The binder covers a surface of strands, loops and helices on the glycerol-3-phosphate responsive antiterminator from Pirellulales, whose sequence here may represent a single domain. All structures and changes in binding are computed by a model, and none is measured.

Target sequence: MPRTTIDKCLRKPVIPVVWDPSKNIDALSQASMIIMQGGTLADLPRTLDRFAEQKLSPVAIFAHIDLISGLENSEAALEYLAEFNRFAGIVTVHHYLAKPARRLGLLSIVRLFLSDSRAVDRGIAVATKSQADAIEILPAVAAVKVASDLNRCGLPRIGGGLCRTEADVQEAIESGCRSVTSTRPELWALNA

Starting sequence of the 64-residue minibinder: QSKYDYFEALMTIAVENGDPAKLEELIEKIEEYLDDDGGGDDSYDIEQLLFAAKFILELMKSMQ

The two are predicted to dock like this:
């Protein structure tokens, strides 16, 4: 049973991508969800304790399972993440993890690197078959360019990568992305 | 631990940071891997990643 819905997680224009929340509590508290990535398995429990900050309680946390050093892309790793009882879901390029994640009550976002229209068709088919809850498209400008093709996909769209300004974020949103991921704290302020 | 996972991680970081130098380094690493007879069963997927990396690098350069 998922702890929340993907729609509740995608209510704000920017999804912060961060490991340690400690220096950005106020900005992160404005988000509907955060993606944790870039740290290690050994540091995960200690860092997750820092997300116990009361202001961050309503913020959904997704683990980018591919980008936490020491985690393997397996159902066992998903079981480990579920045991923390804090993660709303996962992010991964490995579509085959979406069904196991769902069985464990985790939402899933499948990340796609898109370069042309043929990659769009393949990405849509993969995401649909995997039963992912959303897709993230890198780079965000690819999602803008192929927006009409992406409208055939029934999944919420997230843009990511190469967004440097508020205008870049707005363009992705106007094209049909629900949110844009970003490692740039100056863009996290757009959630205010 | 697959080689695909390693390259995908480097690509995601380079793209998120907007760092063309890191993407160029990744492309070289992938090309060396494919040339060194190390492609194995994941070579098709790694070739797709290489194609995407080259496309994104071209985009980054056009944005400068």
């Amino acid at each position: 049973m998922p702890r929340t819905t993907i729609d509740k997680c995608l209510r704000k224009p920017v999804i912060p991508v961060v490991w340690d929340p400690s220096k950005n509590i106020d900005a992160l508290s404005q988000a509907s969800m955060i993606i944790m990535q870039g740290g290690t398995l050994a540091d995960l429990p200690r860092t997750l304790d820092r997300f116990a900050e009361q202001k961050l309680s309503p913020v959904a946390i997704f683990a980018h399972i591919d980008l936490i050093s020491g985690l393997e892309n397996s159902e066992a790793a998903l079981e480990y993440l579920a045991e923390f009882n804090r993660f709303a879901g996962i992010v991964t390029v490995h579509h085959y993890l979406a069904k196991p994640a769902r069985r464990l009550g985790l939402l899933s976002i499948v990340r796609l690197f898109l370069s042309d229209s043929r990659a769009v068709d393949r990405g849509i088919a993969v995401a649909t078959k995997s039963q992912a809850d959303a897709i993230e498209i890198l780079p965000a400008v690819a999602a803008v360019k192929v927006a009409s093709d992406l409208n055939r996909c029934g999944l919420p769209r997230i843009g990511g990568g190469l967004c440097r300004t508020e205008a870049d974020v707005q363009e992705a949103i106007e094209s049909g992305c629900r949110s844009v991921t970003s490692t740039r704290p100056e863009l996290w302020a757009l959630n205010a | 631990q697959s080689k695909y996972d390693y390259f995908e991680a480097l690509m995601t970081i380079a793209v998120e940071n907007g760092d063309p130098a890191k993407l160029e380094e990744l492309i070289e690493k992938i090309e060396e891997y494919l040339d060194d007879d190390g492609g194995g069963d994941d070579s098709y997927d790694i070739e797709q990643l290489l194609f995407a990396a080259k496309f994104i690098l071209e985009l980054m350069k056009s944005m400068q």

Each trial mutates the parent sequence, meaning the best design so far. Mutated residues always belong to the binder, and their contact partners to the target.

Trial 1 changes Phe51 to Asn and Phe55 to Leu, removing two aromatic rings from helix 3. The model cannot place the starting binder reliably, so neither residue has known contacts. The predicted call is no difference. The variant also lacks a dependable pose and is set aside.

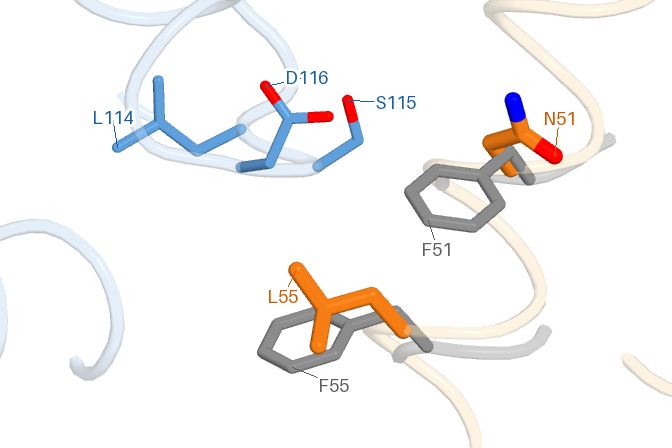
Phe51 to Asn and Phe55 to Leu near target Leu114, Ser115 and Asp116, with old side chains gray, new ones orange and target residues blue. Each close-up shows one of several predicted models, with close polar atoms joined by dashes; the text counts only contacts that most of the models share.

Trial 2 changes Ala52 to Met in helix 3, again with no established contacts. Against the parent sequence, predicted binding is weaker, and the mutation is dropped. The longer side chain may be hard to accommodate, but the placement is too uncertain to tell.

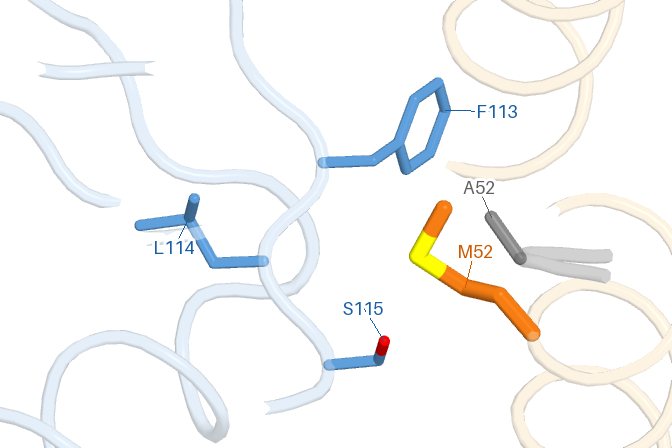
Ala52 to Met near target Phe113, Leu114 and Ser115.

Trial 3 changes Asn17 to His in helix 1, where partners are likewise undefined. With this swap, the binder is expected to bind much like the parent sequence. Its position stays unresolved, and Asn17 remains.

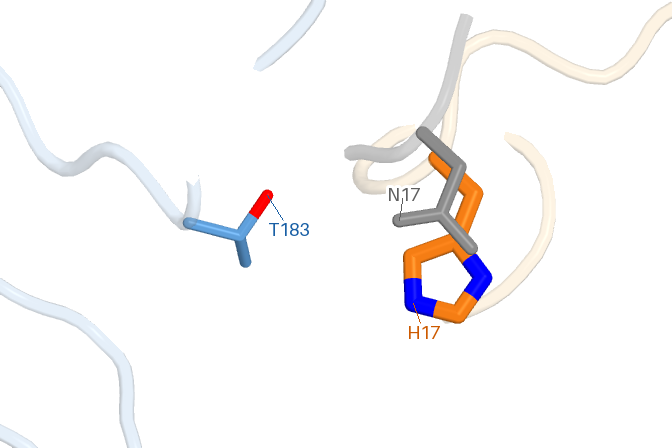
Asn17 to His near target Thr183.

Trial 4 changes Glu8 to Met and Glu16 to Phe, replacing two helix 1 acids that have no assigned partners. Adding these hydrophobic groups should make binding no different. No clear docking emerges, and neither is kept.

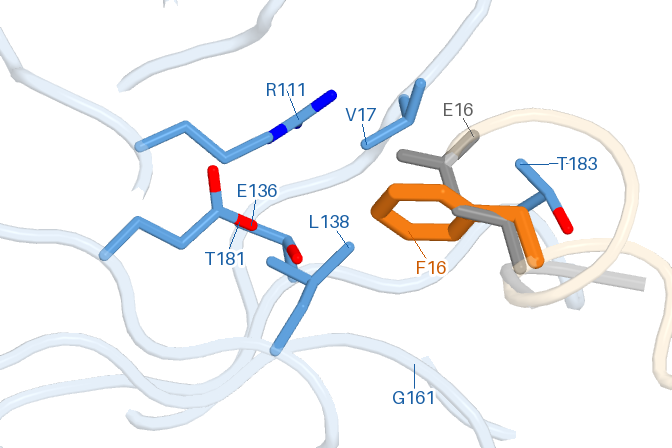
Glu16 to Phe near target Arg111, Glu136 and Leu138.

Trial 5 changes Ala9 to Val in the still unplaced helix 1. The computed verdict is no difference. The pose remains uncertain, and the parent sequence stands.

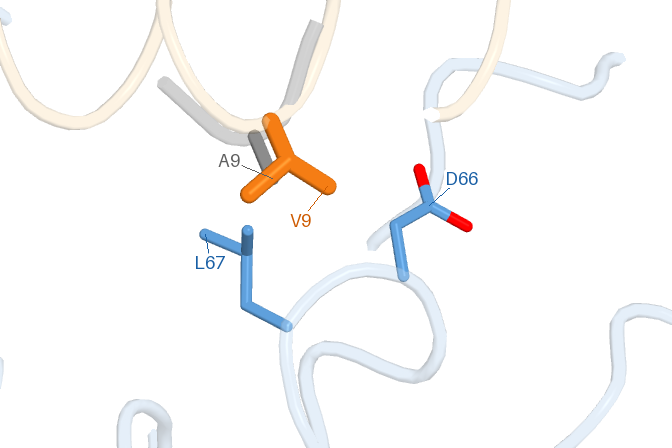
Ala9 to Val near target Asp66 and Leu67.

Trial 6 changes Ala9 to Thr and Glu16 to Thr, neither with defined contacts. Relative to the parent sequence, modelled binding is about equivalent. The two small polar residues do not settle the binder on the target and are discarded.

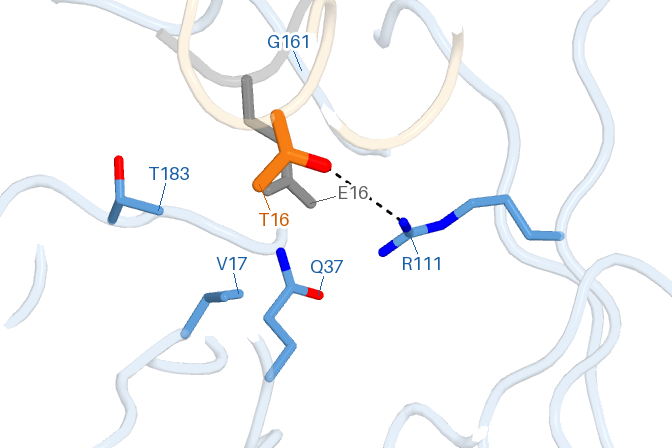
Glu16 to Thr near target Gln37, Arg111 and Thr183.

Trial 7 changes Thr12 to Ser in helix 1 and Gly18 to Glu in the following loop, both without known partners. Swapping these in gives a stronger predicted binder, which becomes the parent sequence. The model now finds a credible pose. Ser12 rests against Leu67 and hydrogen-bonds to Arg111, while Glu18 lies against Leu162 and Arg164 and forms salt bridges with Arg164 and Arg184. Polar pairing with these arginines plausibly anchors the binder, although the two mutations cannot be credited separately.

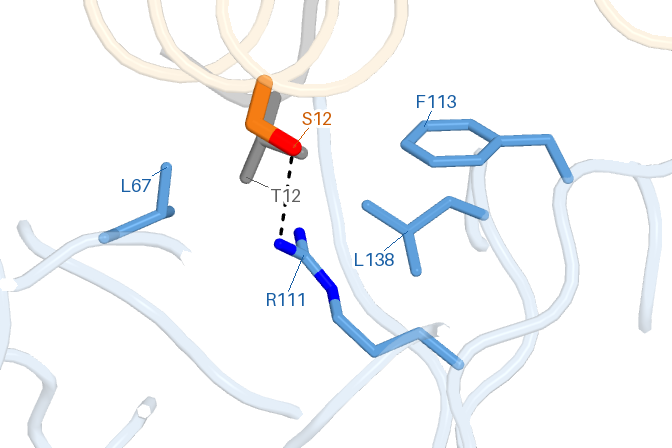
Thr12 to Ser among target Leu67, Arg111, Phe113 and Leu138.

Trial 8 revisits Ala9 to Val, with the alanine now grazing Leu67. Adding the mutation should make binding tighter, and it is carried forward. Val9 lightly contacts Asp66, Val93 and His94, so its branched side chain may fill a little spare room. The same mutation was neutral in trial 5, which suggests that its benefit depends on a settled pose.

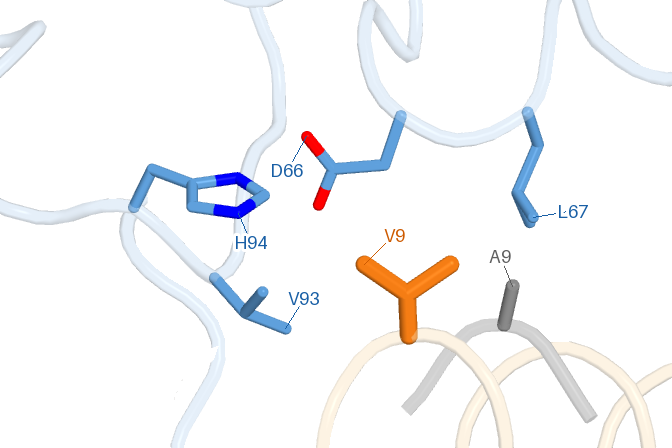
Ala9 to Val among target Asp66, Leu67, Val93 and His94.

Trial 9 changes Glu8 to Lys in helix 1 and Gln48 to Asp in helix 3. Glu8 lies against Val93, and Gln48 against Ala119. The predicted call is far better, and both enter the parent sequence. Lys8 still contacts Val93 and adds a hydrogen bond to its backbone, while Asp48 forms salt bridges with Arg118 and Arg122. Elsewhere, binder Asp5 gains a hydrogen bond to Tyr96, and binder Tyr44 leaves Arg122. An amine suits a backbone carbonyl and an acid suits arginines, so either mutation could contribute.

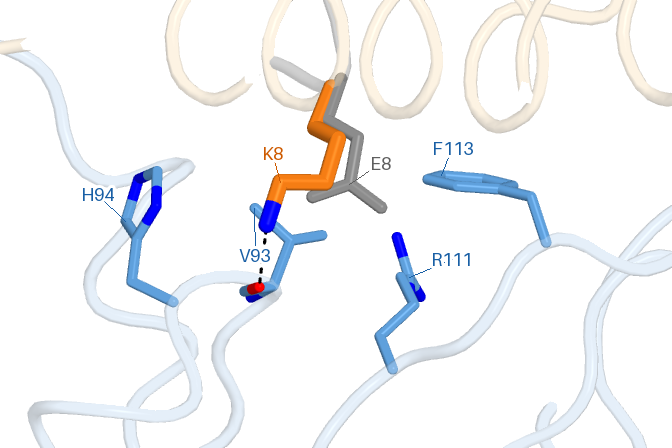
Glu8 to Lys near target Val93, His94, Arg111 and Phe113.

Trial 10 changes Phe55 to Leu, replacing a ring that sits against Ser115, Pro139 and Val141. Compared with the parent sequence, predicted binding is far weaker, and Phe55 stays. Leucine keeps the first two contacts but misses Val141, and binder Asp5 loses its bond to Tyr96. The ring probably spans this patch as the smaller side chain cannot. In trial 1, there was no reliable interface for the mutation to disturb.

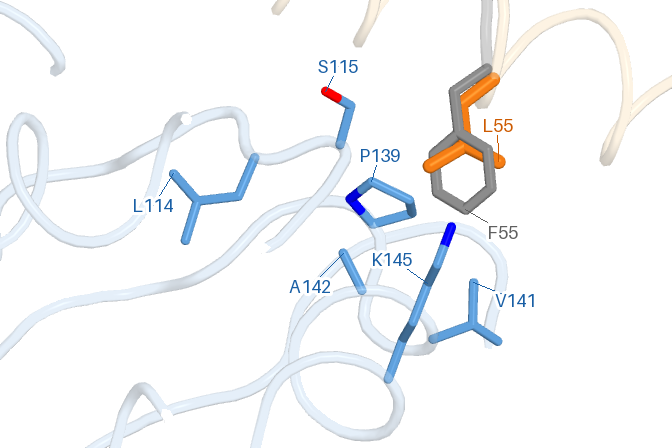
Phe55 to Leu near target Ser115, Pro139 and Val141.

Trial 11 changes Glu16 to Asp, shortening a helix 1 acid that hydrogen-bonds to Gln37 and forms a salt bridge with Arg111. With this swap, the binder is expected to bind more strongly, and the variant becomes the parent sequence. Asp16 makes the same interactions, so the contacts do not explain the gain. A shorter side chain may sacrifice less flexibility on binding.

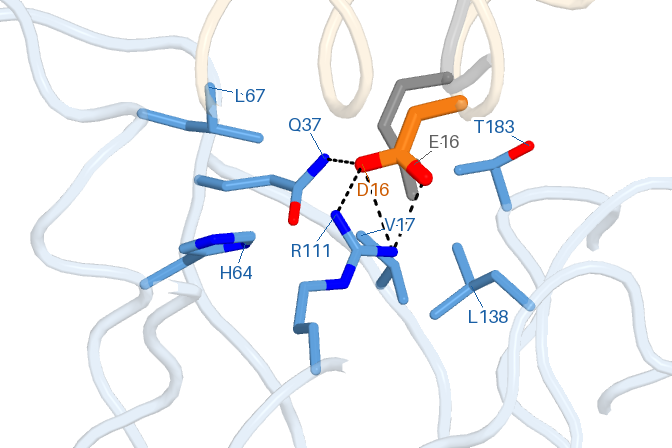
Glu16 to Asp near target Gln37, His64 and Arg111.

Trial 12 changes Gln1 to Glu and Lys8 to Arg. The terminal Gln1 hydrogen-bonds to Asn73, and Lys8 engages Val93 and its backbone. Adding the pair should leave binding about the same, and it is not adopted. Arg8 reproduces the lysine's contacts, Glu1 gives up Asn73 and only brushes Tyr96, and binder Val9 settles against Asp66. Either basic residue appears able to serve at position 8, though offsetting effects are possible.

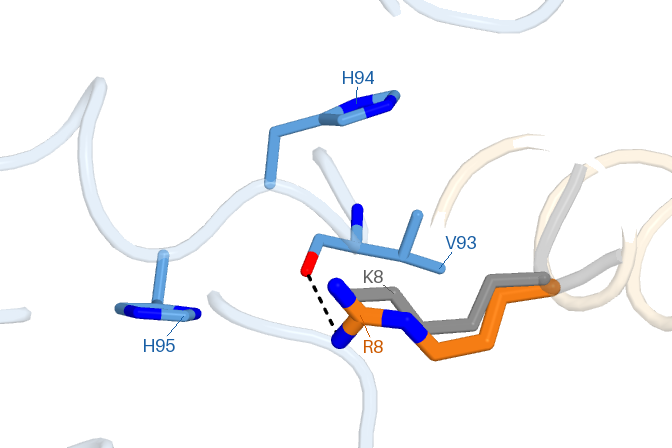
Lys8 to Arg near target Val93, His94 and His95.

Trial 13 changes Asp5 to Glu in helix 1, where the aspartate rests on His94 and hydrogen-bonds to Tyr96. The modelled verdict is no difference, so Asp5 remains. Glu5 contacts both rings and moves the hydrogen bond to His94, apparently an even exchange.

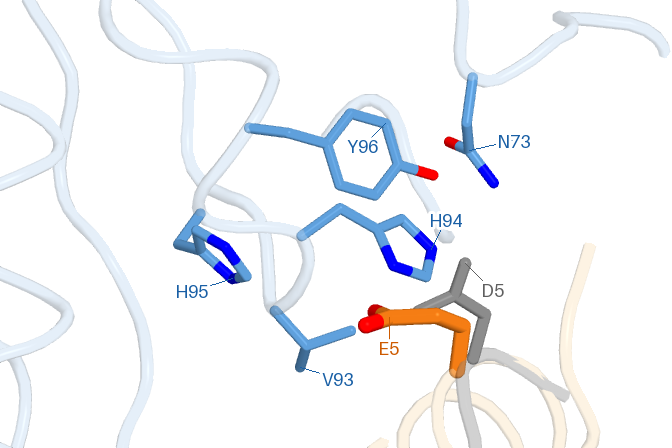
Asp5 to Glu near target His94 and Tyr96.

Trial 14 changes Leu49 to Gln at a helix 3 position that lies against Phe113. Against the parent sequence, computed binding is weaker, and the mutation is rejected. Gln49 has no persistent target contact, although binder Val15 now reaches Phe113. A polar amide is probably a poor substitute for leucine beside this aromatic ring.

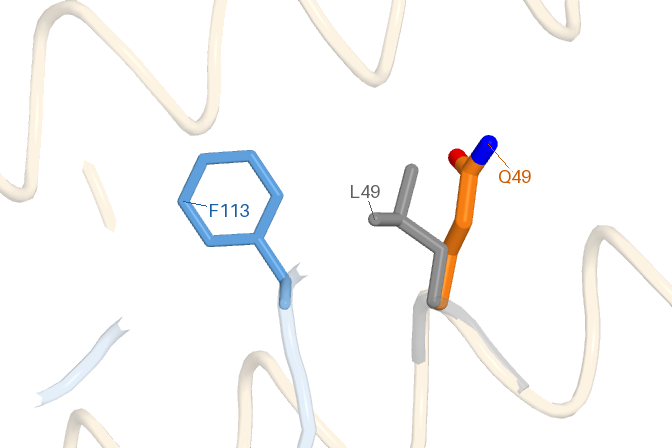
Leu49 to Gln near target Phe113.

Trial 15 changes Ala52 to Trp and Phe55 to Tyr. Ala52 sits against Phe113, and Phe55 covers Ser115, Pro139 and Val141. Swapping these in gives a far weaker predicted binder, and neither is kept. Trp52 spreads over Phe113, Leu114, Ser115, Pro139 and Ala142, while Tyr55 only skims Val141 and Lys145. Binder Lys8, Val15 and Tyr44 gain contacts, but binder Leu59 loses Pro139 and Leu162, and the Asp5 bond to Tyr96 disappears. The tryptophan may displace its neighbors and shift the helix, though the tyrosine's hydroxyl could also be responsible.

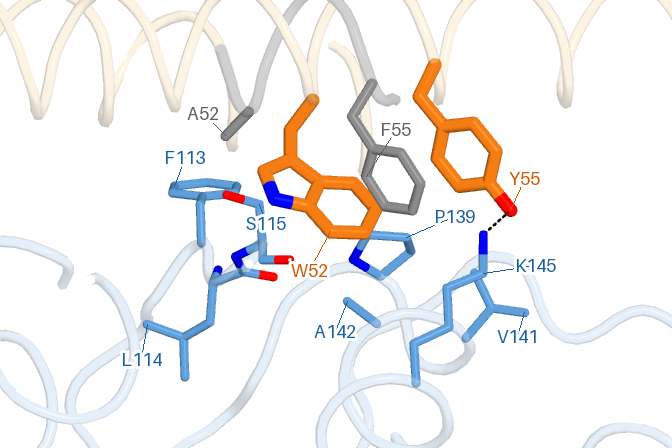
Ala52 to Trp and Phe55 to Tyr near target Phe113, Ser115, Pro139 and Val141.

Trial 16 changes Glu18 to Gln and Ile56 to Tyr. Glu18 contacts Leu162 and pairs with Arg164 and Arg184, while Ile56 in helix 3 rests on Pro139. Adding these mutations should weaken binding, and the parent sequence stands. Gln18 loses both salt bridges and merely brushes Thr183, whereas Tyr56 reaches Leu138, Pro139 and Leu162. Binder Asp16 gains Leu67 and binder Ala52 gains Leu114, but binder Ile13 leaves Leu67. The lost charge is a likely cause, although crowding by the tyrosine cannot be excluded.

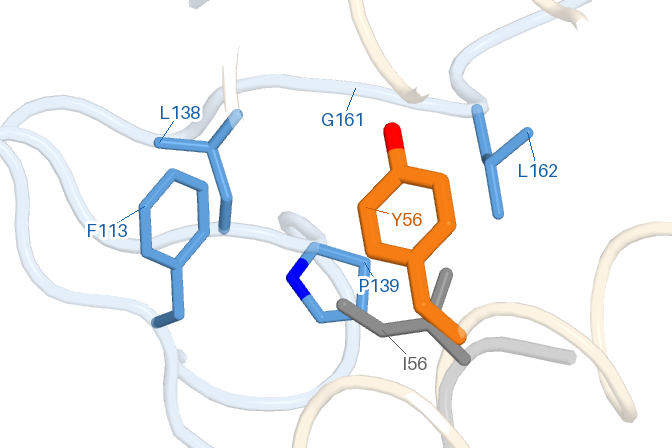
Ile56 to Tyr near target Leu138, Pro139 and Leu162.

Trial 17 changes Val9 to Ala and Leu49 to Phe. Val9 lightly contacts Asp66, Leu67, Val93 and His94, and Leu49 lies against Phe113. The predicted call is far worse, and both are dropped. Ala9 grazes only Leu67 and Val93, while Phe49 keeps the Phe113 contact. Binder Val15 and Ala52 pick up Phe113 and Leu114, respectively. Undoing the gain of trial 8 probably accounts for some of the loss, and the bulkier Phe49 may add to it.

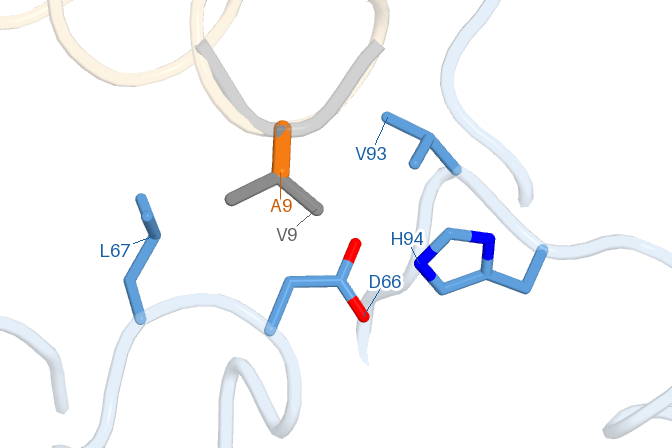
Val9 to Ala among target Asp66, Leu67, Val93 and His94.

Trial 18 changes Ile13 to Leu in helix 1 and Phe51 to Met in helix 3. Ile13 rests on Leu67, and Phe51 only grazes Ser115. Relative to the parent sequence, expected binding is about equivalent, and the pair is not retained. Leu13 preserves the Leu67 contact, and Met51 brushes Ser115 and Arg118. The first exchange is conservative and the second peripheral, which may explain the tolerance.

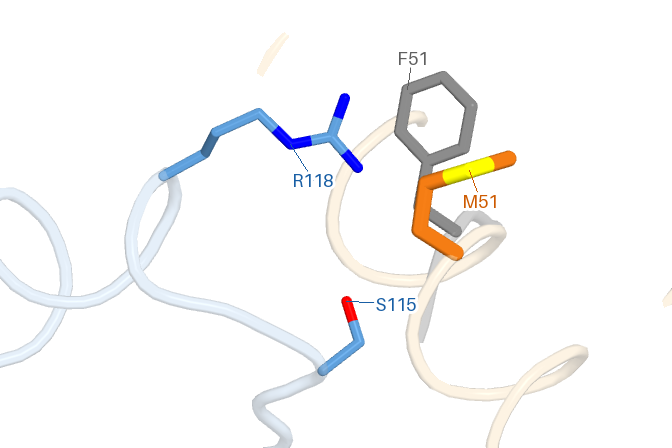
Phe51 to Met near target Ser115 and Arg118.

The best design overall is that of trial 11, which carries Lys8, Val9, Ser12, Asp16, Glu18 and Asp48. Its interface is modelled with confidence, and its predicted binding is far better than that of the starting design.

Final sequence: QSKYDYFKVLMSIAVDNEDPAKLEELIEKIEEYLDDDGGGDDSYDIEDLLFAAKFILELMKSMQ

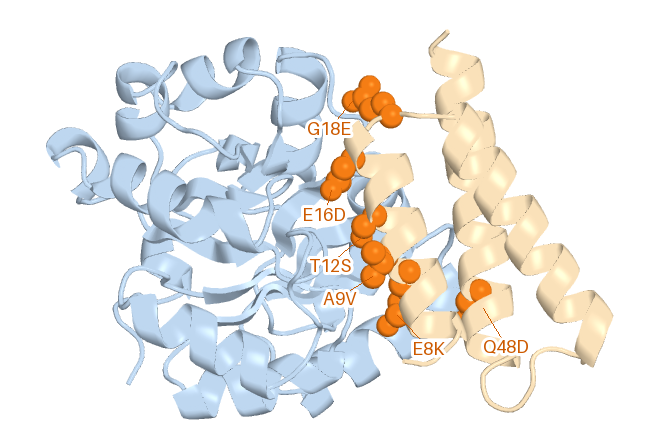
The final complex, with the target pale blue, the binder pale orange and side chains that differ from the start as orange spheres.

The predictions favor a binder that pairs acids with the target's arginines around a closely fitted hydrophobic patch. Binder Asp16 meets Arg111 and Gln37, Glu18 meets Arg164 and Arg184, and Asp48 meets Arg122. Helix 1 also favors an acid at position 5 near Tyr96, a basic residue at 8 for the Val93 backbone, valine at 9, serine at 12 beside Arg111, and an aliphatic residue at 13 against Leu67.

The nonpolar contacts center on target Phe113, covered by binder Met11, Leu49 and Ala52, and on target Pro139, Val141 and Leu162, shared among binder Phe55, Ile56, Leu59, Met60 and Met63. The predictions argue most directly against shrinking Phe55 or making Leu49 polar. With less certainty, they also disfavor neutralizing Glu18, shrinking Val9, or adding bulk at positions 49, 52 and 56, even where a larger side chain touches more of the target.